Engineer: The target is a transglycosylase SLT domain protein from Filifactor, or possibly one domain of it: MMCIGMLGIVTVIYSPQKYVLYPKRYHEYVLKYAEAYGVEENLIYAVMKAESRFYPYATSSKGAMGLMQVTEGTLDWISEKIDLRIQDPYDIEKNIQAGTWYLSTLQNTFDDIDLIIIAYNAGPGKTKEWMQEGILVPGQSNSSNLPYRETQQYIEKVKKYYTEYNKYYR

The starting design is a 70-residue minibinder: MSERERRAERNARRRLRALKELNRDMAELVRRHGGDGDDVDDPALASATRAHRASSPESDEQMLRLFARR

Predicted starting complex, target first:
Amino acid sequence: MMCIGMLGIVTVIYSPQKYVLYPKRYHEYVLKYAEAYGVEENLIYAVMKAESRFYPYATSSKGAMGLMQVTEGTLDWISEKIDLRIQDPYDIEKNIQAGTWYLSTLQNTFDDIDLIIIAYNAGPGKTKEWMQEGILVPGQSNSSNLPYRETQQYIEKVKKYYTEYNKYYR
Amino acid sequence: MSERERRAERNARRRLRALKELNRDMAELVRRHGGDGDDVDDPALASATRAHRASSPESDEQMLRLFARR
Repeated sequence: MMCIGMLGIVTVIYSPQKYVLYPKRYHEYVLKYAEAYGVEENLIYAVMKAESRFYPYATSSKGAMGLMQVTEGTLDWISEKIDLRIQDPYDIEKNIQAGTWYLSTLQNTFDDIDLIIIAYNAGPGKTKEWMQEGILVPGQSNSSNLPYRETQQYIEKVKKYYTEYNKYYR
Repeated sequence: MSERERRAERNARRRLRALKELNRDMAELVRRHGGDGDDVDDPALASATRAHRASSPESDEQMLRLFARR
């Protein structure tokens, strides 16, 4: 009986932190497109948490939309490249598909998790510029040298979430 | 040249090609919709457009070296 009581205590203490702070929301869609595009599920969750905190109707002042904060211009680009027609950018599945595909294109370009995350926020062109200027060096910590405070805070947040997701959900 | 070095060089060329295609495709999207990239409100599209317009053999060579991680 003592083992049951101790298990209950551990479950209460551990489970709320894991399931409340680092949920695997929309897992069926995340799994589907992680597999389709070769992107780690835990990276998708980390980006989604940082972009929207899993709120499907999140909208930024710059017009970024939904779970993975895709913009209309980015959605137009995606629809032309992979014939993905998104009528509602706040649709849970379609938003996850679009953001995951964009992550996959960045992953194919930048073989460094920091650079992939920075490019998701600032764009691949700015990331290239920062590499050429010596601000970003593959394989090194890069967040402290970034000239945009938003991008610096963004990569710090996503890397924290990615670390926690990897801890909880190997 | 070792096999590891040849593989790293092939990977760096693949990544440079992917970067150039990505920036070009985004720039073409902006251009077809009447933009010049400077007043686009999508940071990713804007940065890709500027990087595509600034591309040169010298910038490509520099990126190849950076992607080769030396």

How does it sit on the target?

Analyst: All the structures and binding outcomes here are computed predictions, not measurements. The binder's first helix lays L19, L22, M26 and L29 along a surface that includes target W77, F110 and P124, while its D25 and R32 form salt bridges with target K81 and E80. A loop and the second helix reach target T71, G73, G125 and K126. The third helix rests on target F110, K128, M131 and Q132.

Engineer: What happens to binding when the binder carries L19W?

Analyst: It is predicted to deteriorate sharply. Binder L19 nestles among target T109, F110, P124 and K128, whereas the mutant has no reliable placement on the target. Tryptophan is probably too bulky for that space.

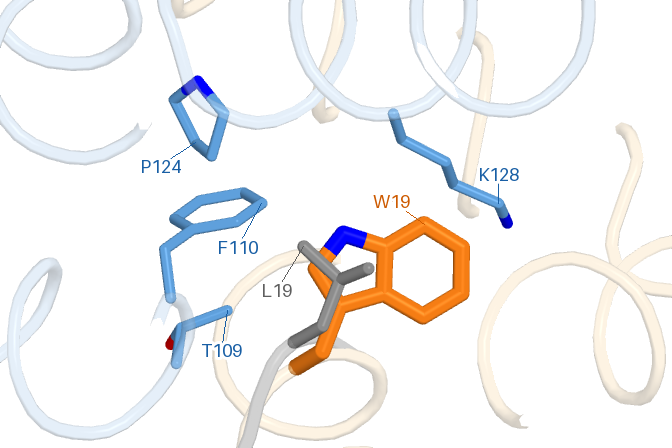
L19W overlaid on the parent pose near target T109, F110, P124 and K128, with the old side chain gray, the new one orange and target residues blue. Here and below, any dashes link polar atoms that lie close in one sampled model; the text goes by what most predictions agree on, which may be fewer bonds.

Engineer: Tighter or looser binding after D42H?

Analyst: Much looser, in the prediction. D42, in the binder's loop, touches and hydrogen-bonds to target T71. With histidine, no convincing complex emerges. A compact carboxylate probably accepts that bond where a larger ring fits poorly.

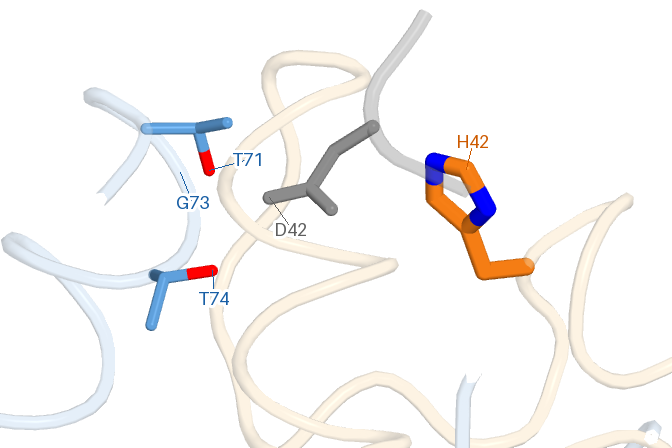
D42H overlaid on the parent pose, with target T71, G73 and T74.

Engineer: How would you characterise the impact of S59F on the bound state?

Analyst: The modelled bound state is strongly destabilised. S59, in the binder's third helix, only grazes target K128 and Q132, yet phenylalanine leaves the binding arrangement uncertain. Light contact may not mean there is room for a ring.

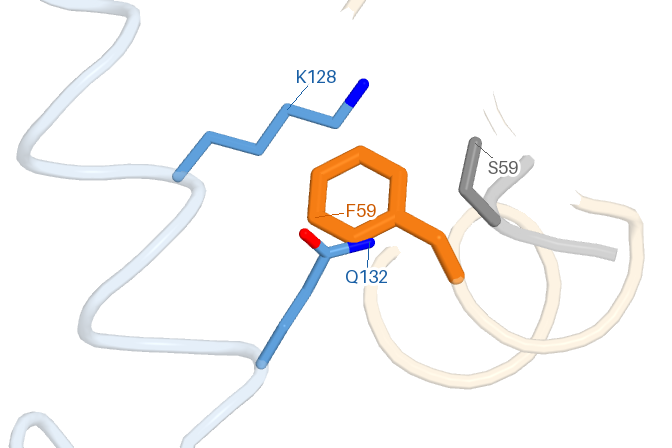
S59F overlaid on the parent pose, with target K128 and Q132.

Engineer: Would the R15V mutant be preferred over the parent sequence for engaging the target?

Analyst: No, the parent sequence, still the starting design, is expected to bind far better. Its R15 reaches from the first helix to target T109 and D111. The mutant finds no dependable fit, perhaps because valine lacks both the reach and a positive charge to complement D111.

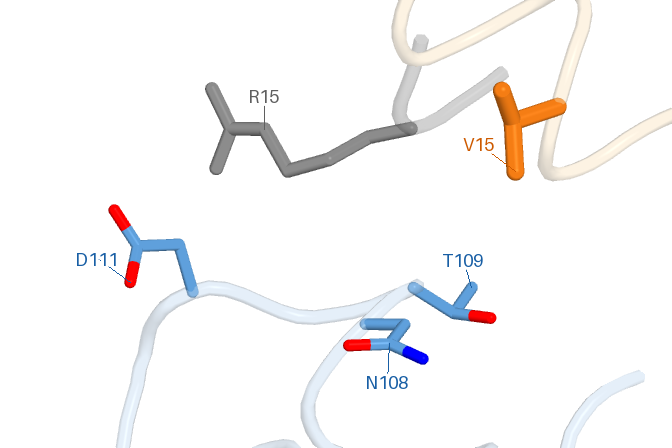
R15V overlaid on the parent pose, with target N108, T109 and D111.

Engineer: Does R14H weaken or strengthen the association?

Analyst: It is predicted to strengthen it, so R14H joins the parent sequence. R14, in the first helix, hydrogen-bonds to the backbone of target N108, while H14 makes no persistent contact in this mutant. Those contacts don't explain the gain.

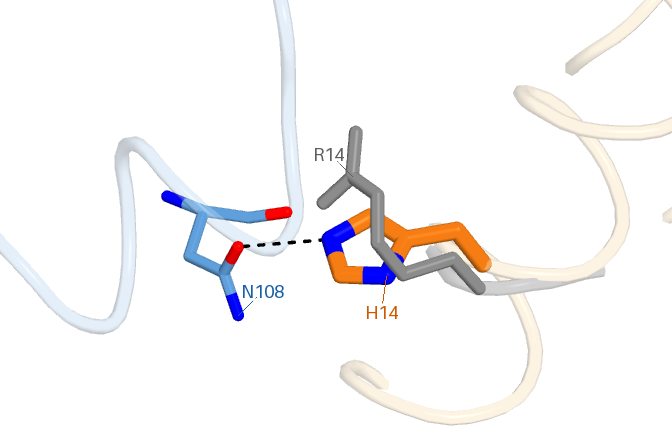
R14H beside target N108.

Engineer: What happens to binding with M63Y?

Analyst: It is expected to deteriorate greatly. M63, in the third helix, lies against target K128, M131 and Q132, and with tyrosine the binder cannot be placed reliably. Flexible methionine probably adapts to this surface better than a rigid ring.

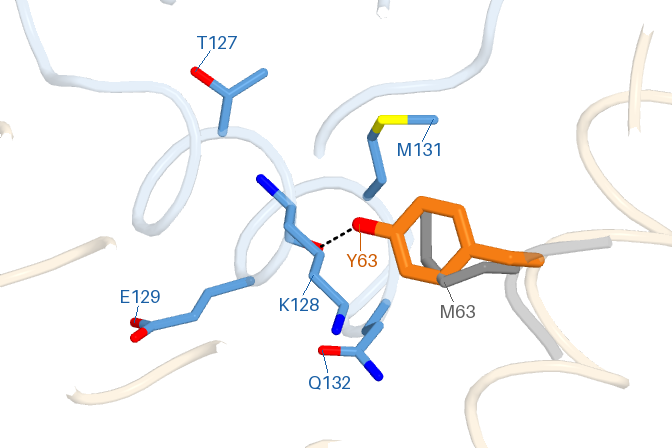
M63Y with target K128, M131, Q132 and their neighbours.

Engineer: Tighter or looser after R15K?

Analyst: Looser, as modelled. In the current parent sequence, R15 hydrogen-bonds to the backbone of target N108, touches T109 and D111, and forms a salt bridge with D111. Lysine merely rests against D111. Charge alone seems insufficient, and arginine's broad, hydrogen-bonding tip may be what suits this spot.

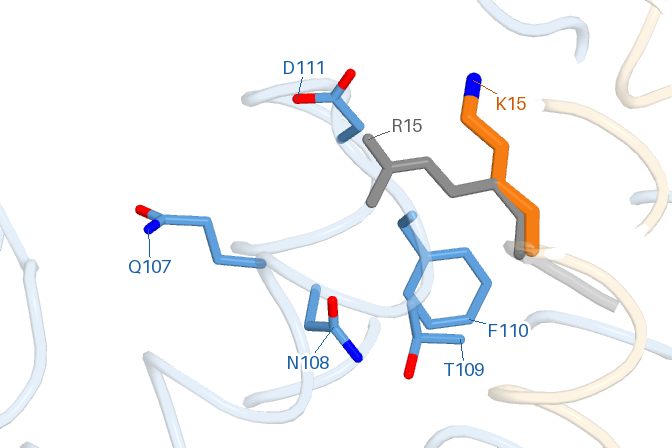
R15K with target residues Q107 through D111.

Engineer: How does Q62H affect the bound state?

Analyst: It is predicted to destabilise it. Q62, in the third helix, hydrogen-bonds to both the backbone and side chain of target Q132. Histidine stays in contact but keeps only the backbone bond. Binder L66 gains contact with Q132, but binder L19 loses target F110, and binder N23 loses its bond to the backbone of target G125, so the cost may be spread out.

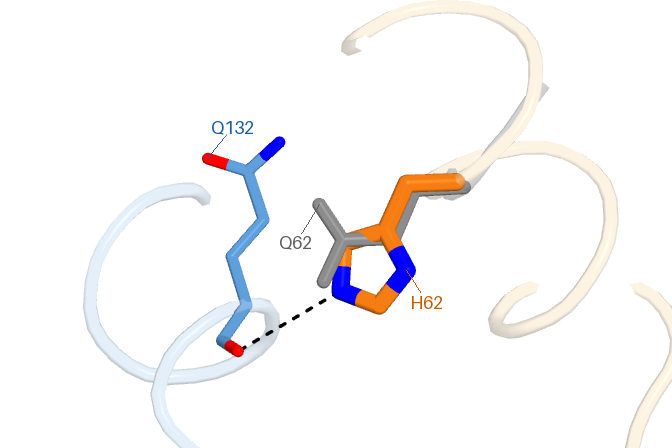
Q62H beside target Q132.

Engineer: Would R7E be preferred over the parent sequence?

Analyst: Yes, it is predicted to bind better, and the parent sequence becomes R7E/R14H. Neither residue at this first-helix position holds a lasting contact with the target, so direct contacts offer no explanation. Glutamate might ease repulsion within an arginine-rich helix, but that is conjecture.

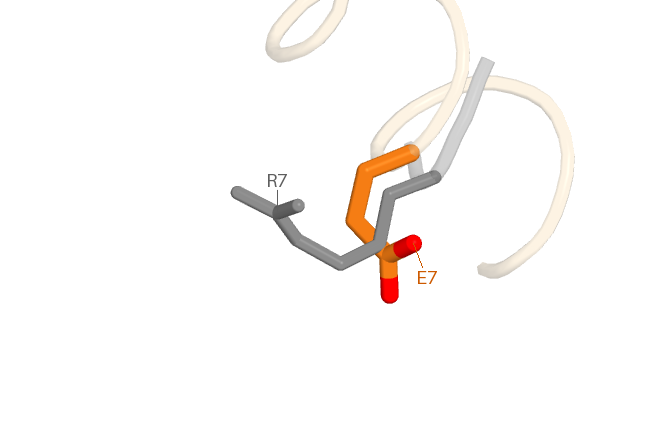
R7E, with no target residue near enough to be drawn.

Engineer: Does L19M weaken or strengthen the association?

Analyst: It weakens the predicted association greatly. Methionine keeps leucine's contacts with target T109 and K128 but loses the hydrophobic F110 and P124. Taken with L19W, this suggests that the site needs leucine's compact, branched shape as well as its nonpolar character.

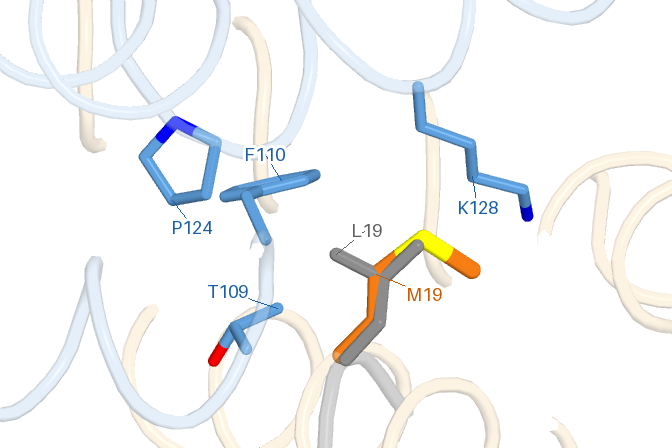
L19M among target T109, F110, P124 and K128.

Engineer: What happens to binding when the binder carries R15Q?

Analyst: Predicted binding falls steeply. R15 now bonds to the backbones of target Q107 and N108, touches T109 and pairs with D111, and glutamine sustains none of this. Binder H14 also loses a hydrogen bond it has acquired to target N108, while binder D25 loses contact with target W77 and binder A51 its backbone bond to target K128. As with valine, the missing charge and shorter reach are plausible causes.

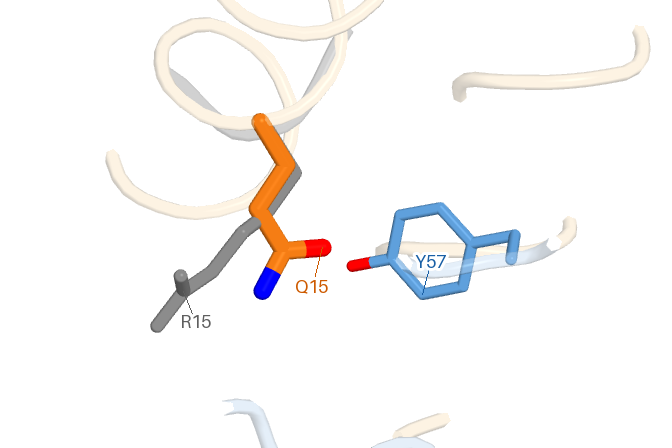
R15Q with the parent binder overlaid on the mutant pose, near target Y57.

Engineer: Tighter or looser binding after A51L?

Analyst: Much looser, by prediction. A51, in the second helix, sits against target G125, and its backbone hydrogen-bonds to target K128. Leucine keeps G125 and adds target E129, and binder R70 gains a bond to the backbone of target D111, but the K128 bond disappears. The extra bulk may prevent a close approach.

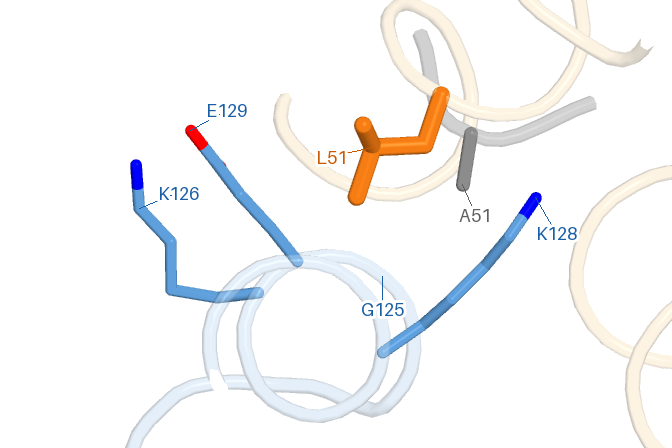
A51L with target G125, K126, K128 and E129.

Engineer: How would you characterise the impact of D25S?

Analyst: The computed bound state is severely destabilised. D25, in the first helix, leans on target W77 and forms a salt bridge with target K81. The mutant has no well-defined pose, probably because short, neutral serine cannot replace that charge pair.

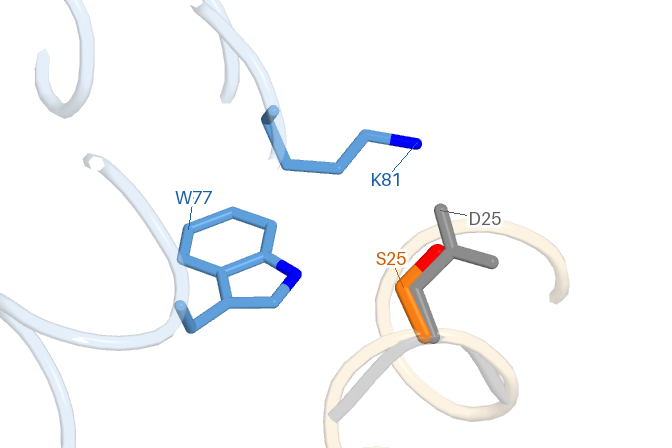
D25S overlaid on the parent pose, with target W77 and K81.

Engineer: Would the F67N mutant be preferred for engaging the target?

Analyst: No, the parent sequence is predicted to bind far better. F67, in the third helix, covers target F110 and M131, and asparagine yields no trustworthy complex. A small polar amide is probably a poor partner for those hydrophobic side chains.

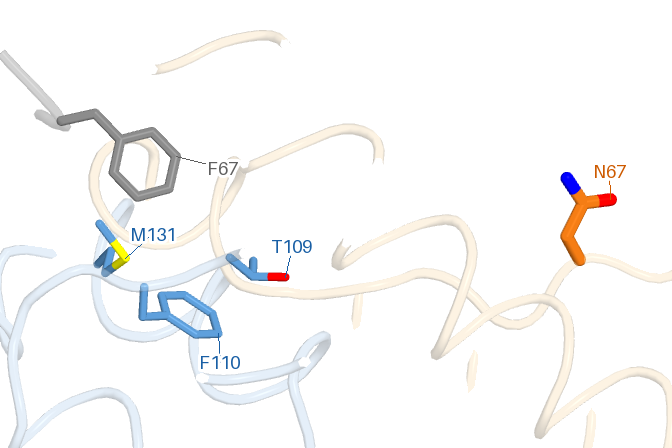
F67N overlaid on the parent pose, with target T109, F110 and M131.

Engineer: Does M26I weaken or strengthen the association?

Analyst: It is expected to weaken it greatly. M26 extends from the first helix to target W77, Y102 and P124, while the mutant's position on the target is unresolved. Isoleucine is also hydrophobic, but it branches close to the backbone and may lack the necessary reach and flexibility.

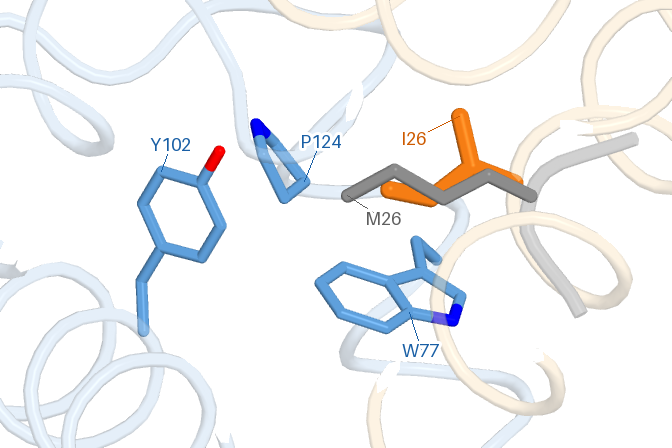
M26I with target W77, Y102 and P124.

Engineer: What happens to binding with L29F?

Analyst: It is predicted to improve, and the edit is kept. L29, in the first helix, touches target D76 and W77. Phenylalanine retains both and adds target E80. Binder D42 gains contacts with target G73 and T74, including a hydrogen bond to the G73 backbone, although binder D25 loses target W77 and binder M26 loses target Y102. The broader ring may cover this target helix better and help seat the loop.

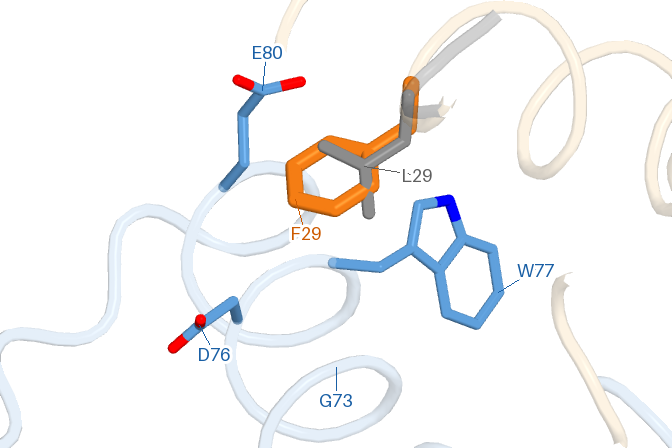
L29F with target G73, D76, W77 and E80.

Engineer: Which design comes out best overall?

Analyst: R7E/R14H/L29F, which has a confidently modelled interface and is predicted to bind far better than the starting design. Its sequence is: MSEREREAERNARHRLRALKELNRDMAEFVRRHGGDGDDVDDPALASATRAHRASSPESDEQMLRLFARR

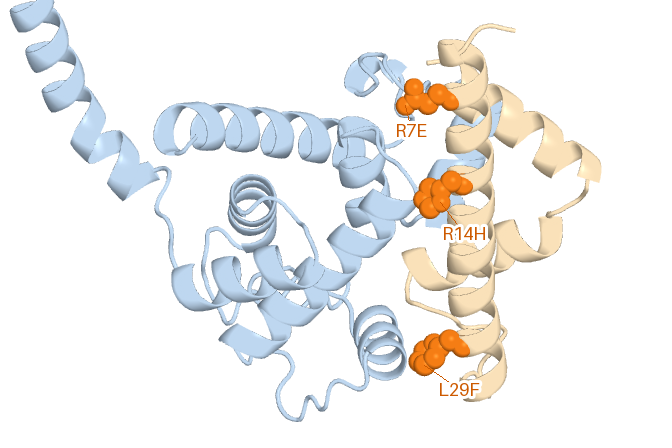
The whole final complex, with the target pale blue, the binder pale orange and the side chains of binder E7, H14 and F29 as orange spheres.

Engineer: So what does this target want from a binder?

Analyst: The predictions favor a closely fitted hydrophobic centre. That means binder leucine at 19 against target F110 and P124, methionine at 26 against target W77 and P124, and methionine at 63 against target M131. Phenylalanine suits both 29, over target W77, and 67, over target F110 and M131.

Around that centre, they favor specific polar partners: binder arginine at 15 for target D111 and the nearby backbone, aspartate at 25 for target K81, aspartate at 42 for target T71 and T74, and glutamine at 62 for target Q132. Binder E7 and H14 are also preferred to the original arginines, for reasons that remain unclear.

They argue against bulky replacements for binder A51 and S59, a polar amide at 67, and removing the charges at 15, 25 or 42. Even conservative-looking edits such as L19M, M26I and R15K lower predicted binding, so the favored side chain matches its site in shape as well as chemistry.